Engineer: A leucine flanked by two glycines sits on a loop of our target, an ester cyclase from a Chloroflexota bacterium. The binder is a nanobody, numbered sequentially rather than by an antibody scheme.

The target sequence is: MTSAYRDSVERITKMFSTGDTSTAAAVLAPNYLDHQGLGEPVQGSGGFEDVVAAARRSYDELAVRIVDAVAEGDKIAVRLRWNGRRGGKAVVRETIDLLRLENGKVVEHWGSHLWTSEESAGGAPSQG

The starting nanobody is: EVQLVESGGGLVQAGGSLRLSCVASGITISNDVLAWYRQPPGNERDWVATIYDTKTKYADSVKGRFTVSRDNAKNTLYLQMNSLEPEDTATYYCWDYWDYIWGQGTLVTVSS

Analyst: That leucine is the target's L38, and the site also takes in a helix bearing D50, R57 and S58, and strands bearing R86 and H113. All structures and outcomes here are model predictions, not experimental findings.

Engineer: Do the first trial's mutations, N31L and Y52W, make the nanobody a weaker binder?

Analyst: Stronger, in fact, by prediction, so this becomes the current lead. In CDR1, L31 keeps the backbone hydrogen bonds to target S58 and adds packing against R57. In CDR2, W52 still covers target L38 and A54 but leaves D50. Binder D99 also gains a hydrogen bond to target T116. Extra nonpolar surface may help, but neither mutation can take the credit alone.

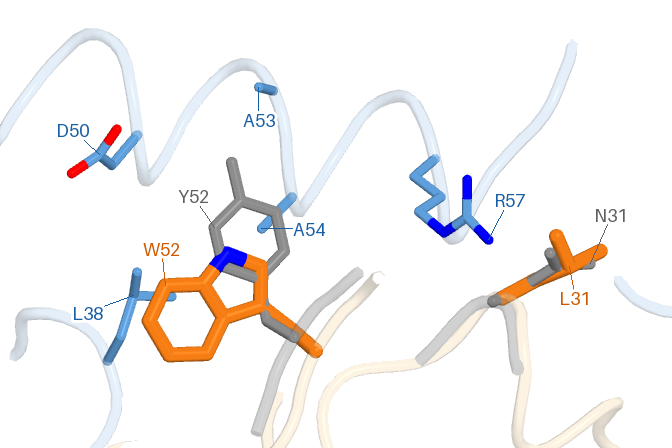
Y52W and N31L, with old side chains gray, new ones orange, and target L38, D50, A54 and R57 blue. Each close-up shows one of several predicted models, with close polar atoms joined by dashes; a bond that most other predictions lack is treated as absent in the text.

Engineer: If the current lead acquires S30E, which direction would binding move?

Analyst: Upward, the predictions say, and the mutation is kept. Serine and glutamate at this CDR1 position make the same backbone hydrogen bond to target R57, so the contacts don't explain the gain. Attraction between the new acid and that arginine is one possibility.

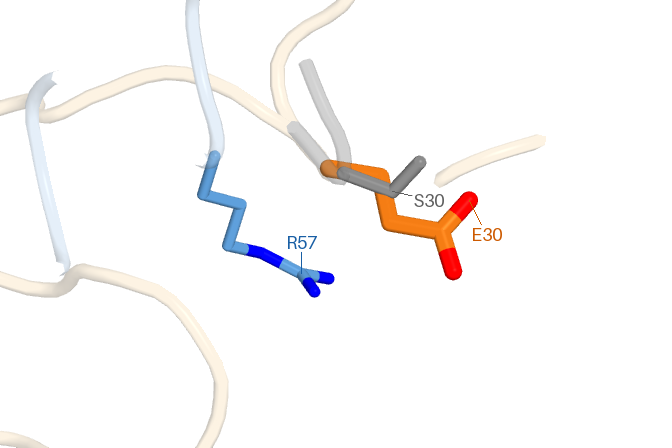
S30E beside target R57.

Engineer: After I27D, does binding go down?

Analyst: Yes, it is predicted to go down. In CDR1, I27 rests against target R86, whereas aspartate lands near the target's E118, another acid. Binder E30 and L31 also lose hold of target R57, and binder K55 loses its salt bridge to target D50. Charge repulsion plausibly unsettles the loop.

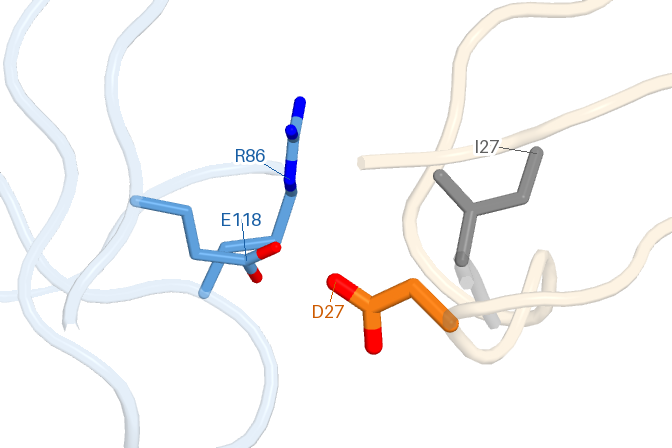
I27D with target R86 and E118.

Engineer: Does the Y97L variant lose or gain affinity relative to the current lead?

Analyst: Neither, as modelled, so it isn't kept. In CDR3, leucine retains the tyrosine's contact with target L38 but gives up its packing and hydrogen bond at G37. Binder D32 gains a hydrogen bond to target S58, which may compensate.

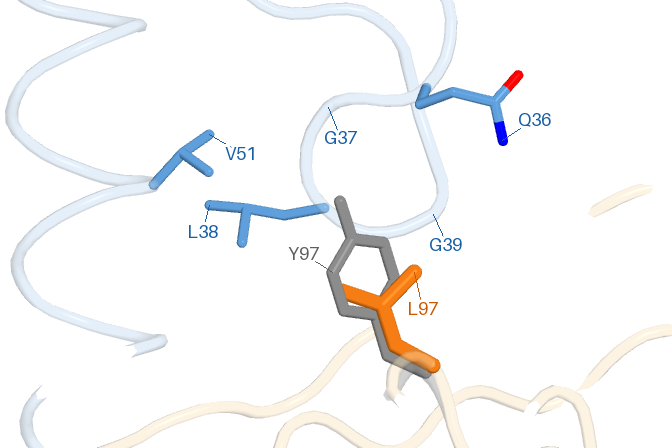
Y97L with target Q36, G37, L38 and G39.

Engineer: Does T50L make it a weaker binder?

Analyst: Yes, weaker in the prediction. In CDR2, T50 hydrogen-bonds to the backbone of target L38, while leucine can only lean against that residue. New hydrogen bonds appear elsewhere without making up the loss, suggesting that a small polar side chain suits this stretch of backbone.

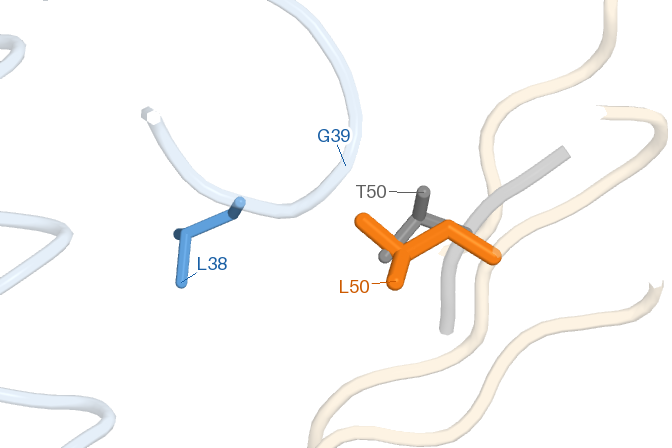
T50L beside target L38 and G39.

Engineer: Suppose the current lead acquires both Y97L and W98Y. Where would binding move?

Analyst: Downward, by prediction. L97 again loses the bond to target G37. In CDR3, W98 nestles among target A54, A55, S58, Y59 and R93. Tyrosine bonds to the A55 backbone but gives up A54 and the hydrogen bonds to S58 and R93. Since Y97L alone is neutral, the smaller ring at 98 is the likelier cause.

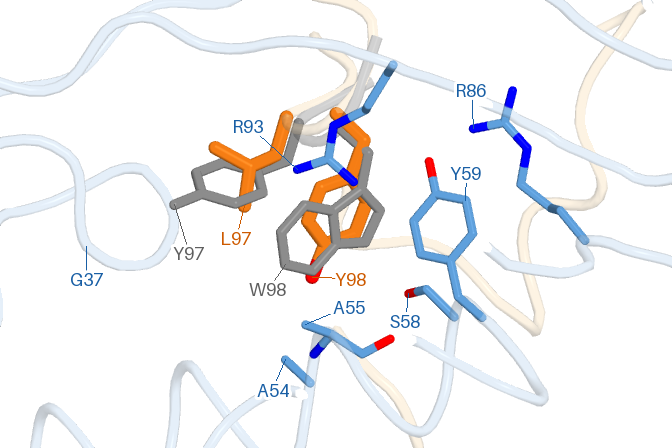
W98Y and Y97L with target G37, A55, S58, Y59 and R93.

Engineer: After Y97R, is binding going down?

Analyst: No, predicted binding goes up by a large margin, making this the current lead. Arginine keeps the hydrogen bond to the target's G37 backbone and now both packs against and bonds to Q36. Binder W95 also settles onto target G39. A long side chain with several hydrogen-bond donors seems to suit this loop, even with the target's positive R93 nearby.

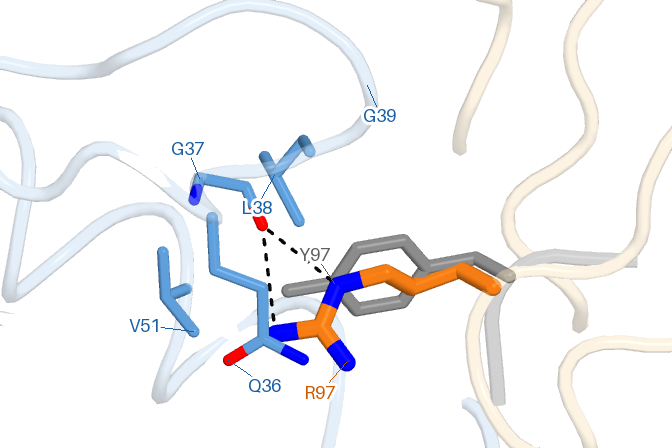
Y97R with target Q36, G37, L38 and G39.

Engineer: Does Y100L lose or gain affinity?

Analyst: It loses predicted affinity. In CDR3, Y100 hydrogen-bonds to target Q36 and lies against H113, and leucine keeps only the latter contact. Binder I27 and W98 also stop packing against target R86 and R93, respectively, so the cost may be spread across the interface.

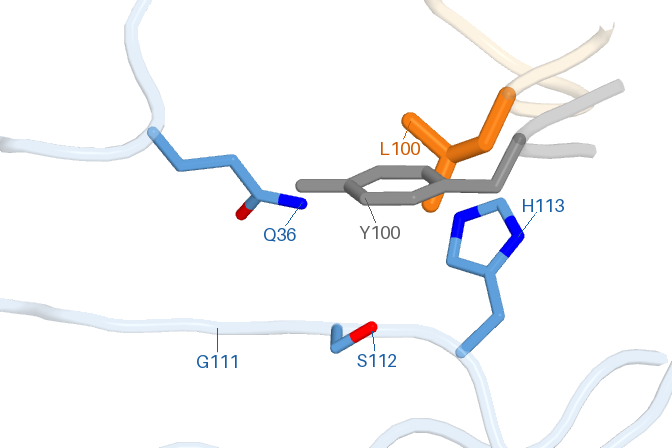
Y100L with target Q36 and H113.

Engineer: Do W98Y and Y100F together make a weaker binder?

Analyst: Yes, far weaker, as computed. Y98 keeps the tryptophan's packing partners but trades its hydrogen bonds to target S58 and R93 for one to the V51 backbone. F100 has no hydroxyl to offer target Q36. Between them, binder D99 loses its bonds to target H113 and T116. The polar network of CDR3 appears to fray, though the blame can't be divided.

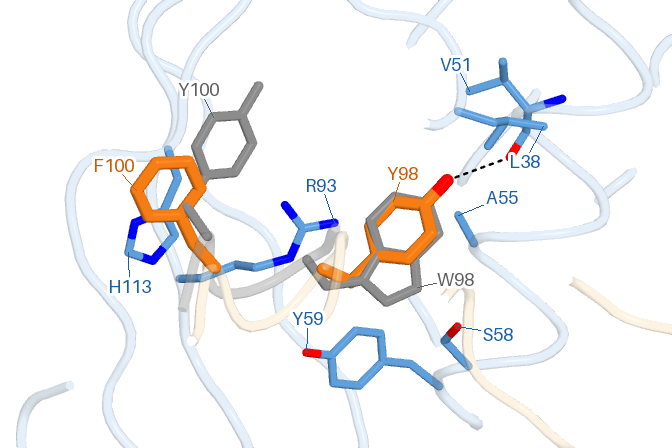
W98Y and Y100F with target V51, S58, Y59, R93 and H113.

Engineer: If the current lead acquires G26Q, which way would binding move?

Analyst: Probably nowhere; the prediction stays flat. This CDR1 glycine only grazes target R86, and glutamine merely brushes K89 and E118. Glycine stays.

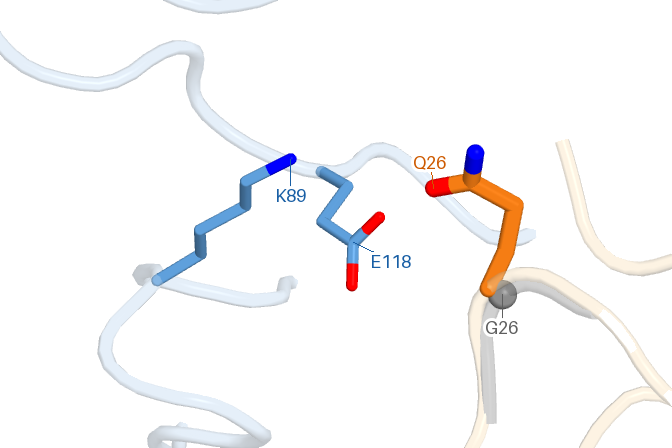
G26Q with target K89 and E118.

Engineer: After L31I and T50F, does binding go down?

Analyst: Yes, it is expected to drop. I31 preserves the contacts with target R57 and S58, but F50 loses the hydrogen bond to the target's L38 backbone and finds no stable partner. That echoes T50L, although this trial alone can't separate the two mutations.

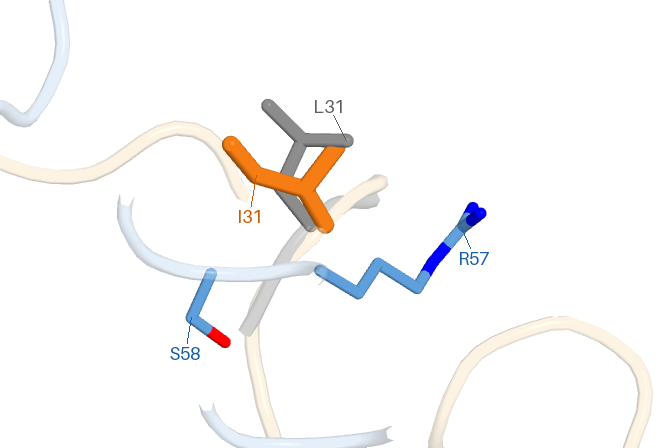
L31I with target R57 and S58.

Engineer: Does the variant with I27V and K55N lose or gain affinity?

Analyst: Neither gain nor loss is predicted, and the current lead stands. V27 hardly reaches target R86, and N55 in CDR2 gives up the salt bridge to target D50. Binder W52 gains packing against target D50 and A54, so the lost contacts may be either minor or offset.

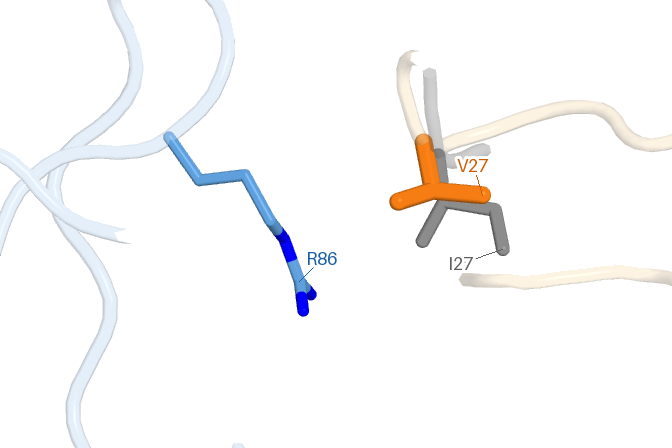
I27V beside target R86.

Engineer: Does I27L make it a weaker binder?

Analyst: Not weaker, just equivalent in the model, and it isn't adopted. Leucine loses the isoleucine's contact with target R86 and makes no lasting replacement. That suggests the trouble with I27D lies more in its charge than in lost packing.

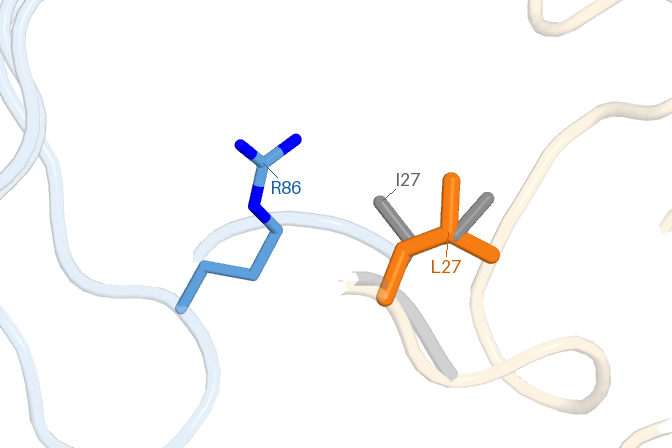
I27L beside target R86.

Engineer: With E30D and D53P added to the current lead, which direction would binding move?

Analyst: Sharply downward, by prediction. D30 loses the backbone hydrogen bond to target R57, and P53 in CDR2 still touches that arginine but cannot form the aspartate's salt bridge. Binder V33 and T50 also lose target L38. Lost charge pairing and a loop distorted by proline could both contribute, but neither mutation is isolated.

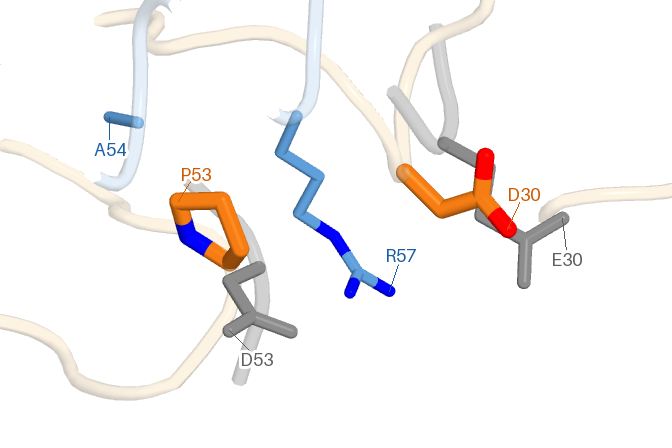
D53P and E30D with target A54 and R57.

Engineer: After E30K and L31P, does binding go down?

Analyst: Yes, computed binding falls a long way. The two positions lose their hold on target R57 and S58, and binder I27 comes off target R86. Lysine may be repelled by the arginines, while proline restricts the backbone and removes its amide hydrogen. Either could dislodge CDR1.

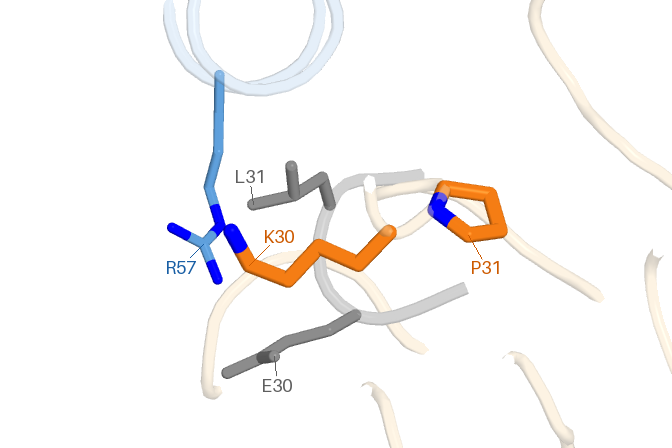
L31P and E30K beside target R57.

Engineer: Does Y100Q lose or gain affinity against the current lead?

Analyst: Neither, as predicted, so tyrosine stays. Glutamine keeps the contact with target H113 and loses the bond to Q36, just as leucine does. That bond alone therefore can't explain Y100L, and the position may simply prefer some polarity.

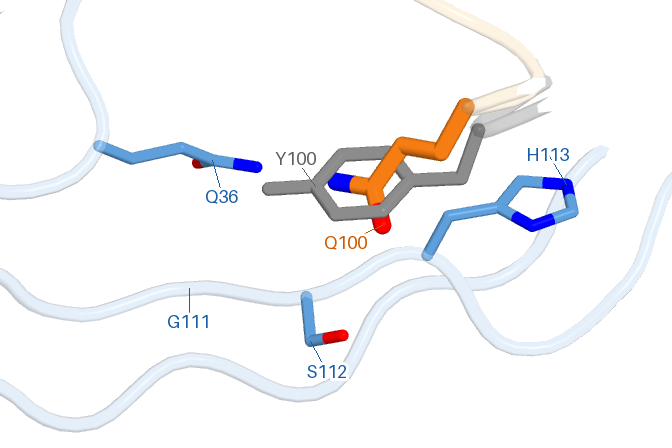
Y100Q with target Q36 and H113.

Engineer: Does L31I by itself make a weaker binder?

Analyst: No, an equivalent one in the prediction, and leucine is retained. Isoleucine keeps the backbone hydrogen bond to target S58 and shifts its packing from R57 to S58. This points to T50F as the costly half of the earlier pair.

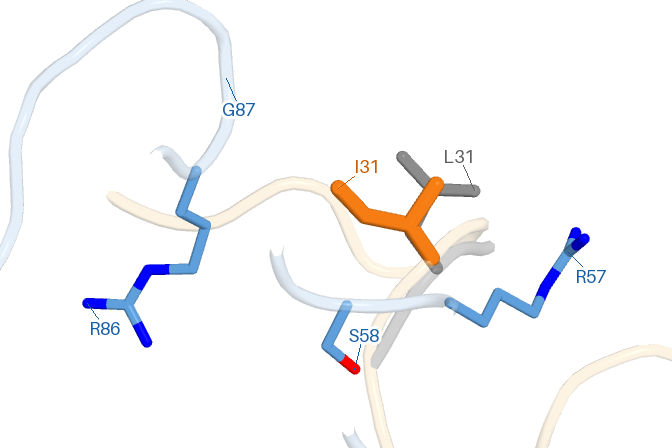
L31I with target R57, S58, R86 and G87.

Engineer: If the current lead acquires G26V, where would binding go?

Analyst: It is expected to stay flat, so nothing is carried forward. The glycine's glancing contact with target R86 gives way to an equally faint one with E118. As with glutamine, the position seems too peripheral to matter.

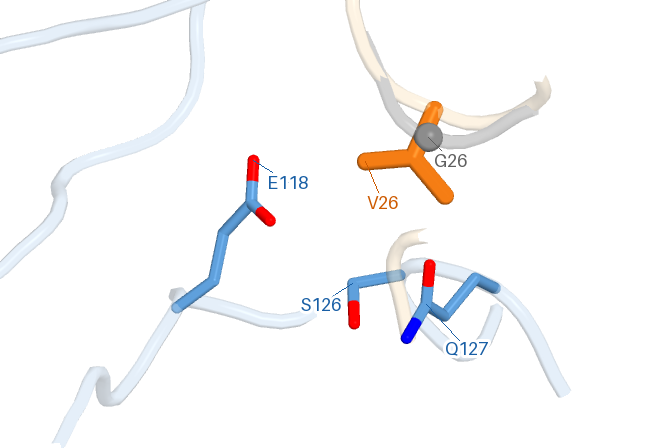
G26V with target E118, S126 and Q127.

Engineer: After D99N, does binding go down?

Analyst: Yes, modelled binding goes down. In CDR3, asparagine keeps the hydrogen bonds to target H113 and T116 but loses the salt bridge to R86 and the packing against T116. The two side chains are similar in size, so charge is the likely difference, even though binder D32 picks up a bridge to target R86.

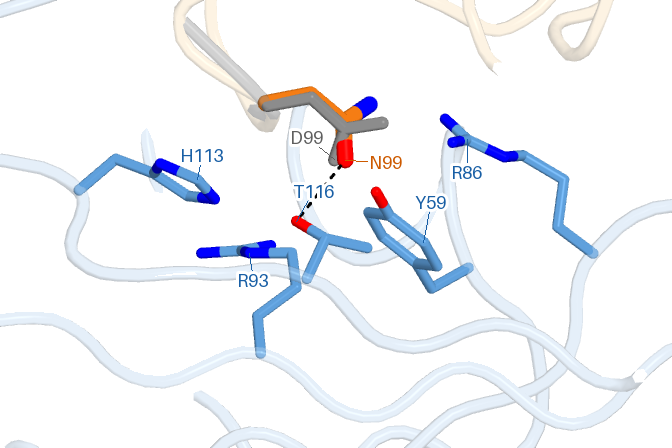
D99N with target R86, H113 and T116.

Engineer: Which design comes out best overall?

Analyst: The one carrying S30E, N31L, Y52W and Y97R. It is predicted to bind far better than the start, with a confidently modelled interface.

Its sequence is: EVQLVESGGGLVQAGGSLRLSCVASGITIELDVLAWYRQPPGNERDWVATIWDTKTKYADSVKGRFTVSRDNAKNTLYLQMNSLEPEDTATYYCWDRWDYIWGQGTLVTVSS

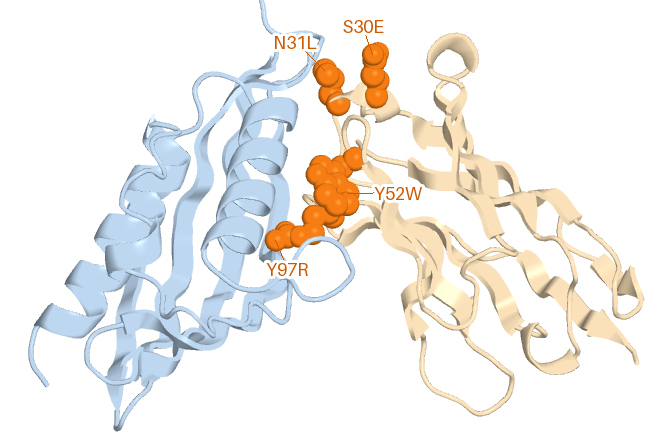
The whole final complex, with the target pale blue, the binder pale orange and side chains that differ from the start as orange spheres.

Engineer: So what does this target want from a binder?

Analyst: Along the target's loop from Q36 to G39, the predictions favor hydrogen-bond donors: arginine at binder position 97 and a small threonine at 50. Binder V33, W52, W95 and the framework's Y37 and W47 surround the same loop. At the target's R57 and S58, the favored arrangement has acidic binder residues at 30 and 53, leucine or isoleucine at 31, and tryptophan at 98. Toward the strands, binder position 99 does best with a negative charge facing target R86, and 100 with tyrosine or glutamine against target H113.

Binder position 26 tolerates both replacements tried, and 27 accepts other aliphatic side chains. The predictions argue against aspartate at 27, bulky nonpolar residues at 50, tyrosine at 98, asparagine at 99 and leucine at 100. They also strongly disfavor both mutation pairs that alter E30 while placing a proline beside the target's helix.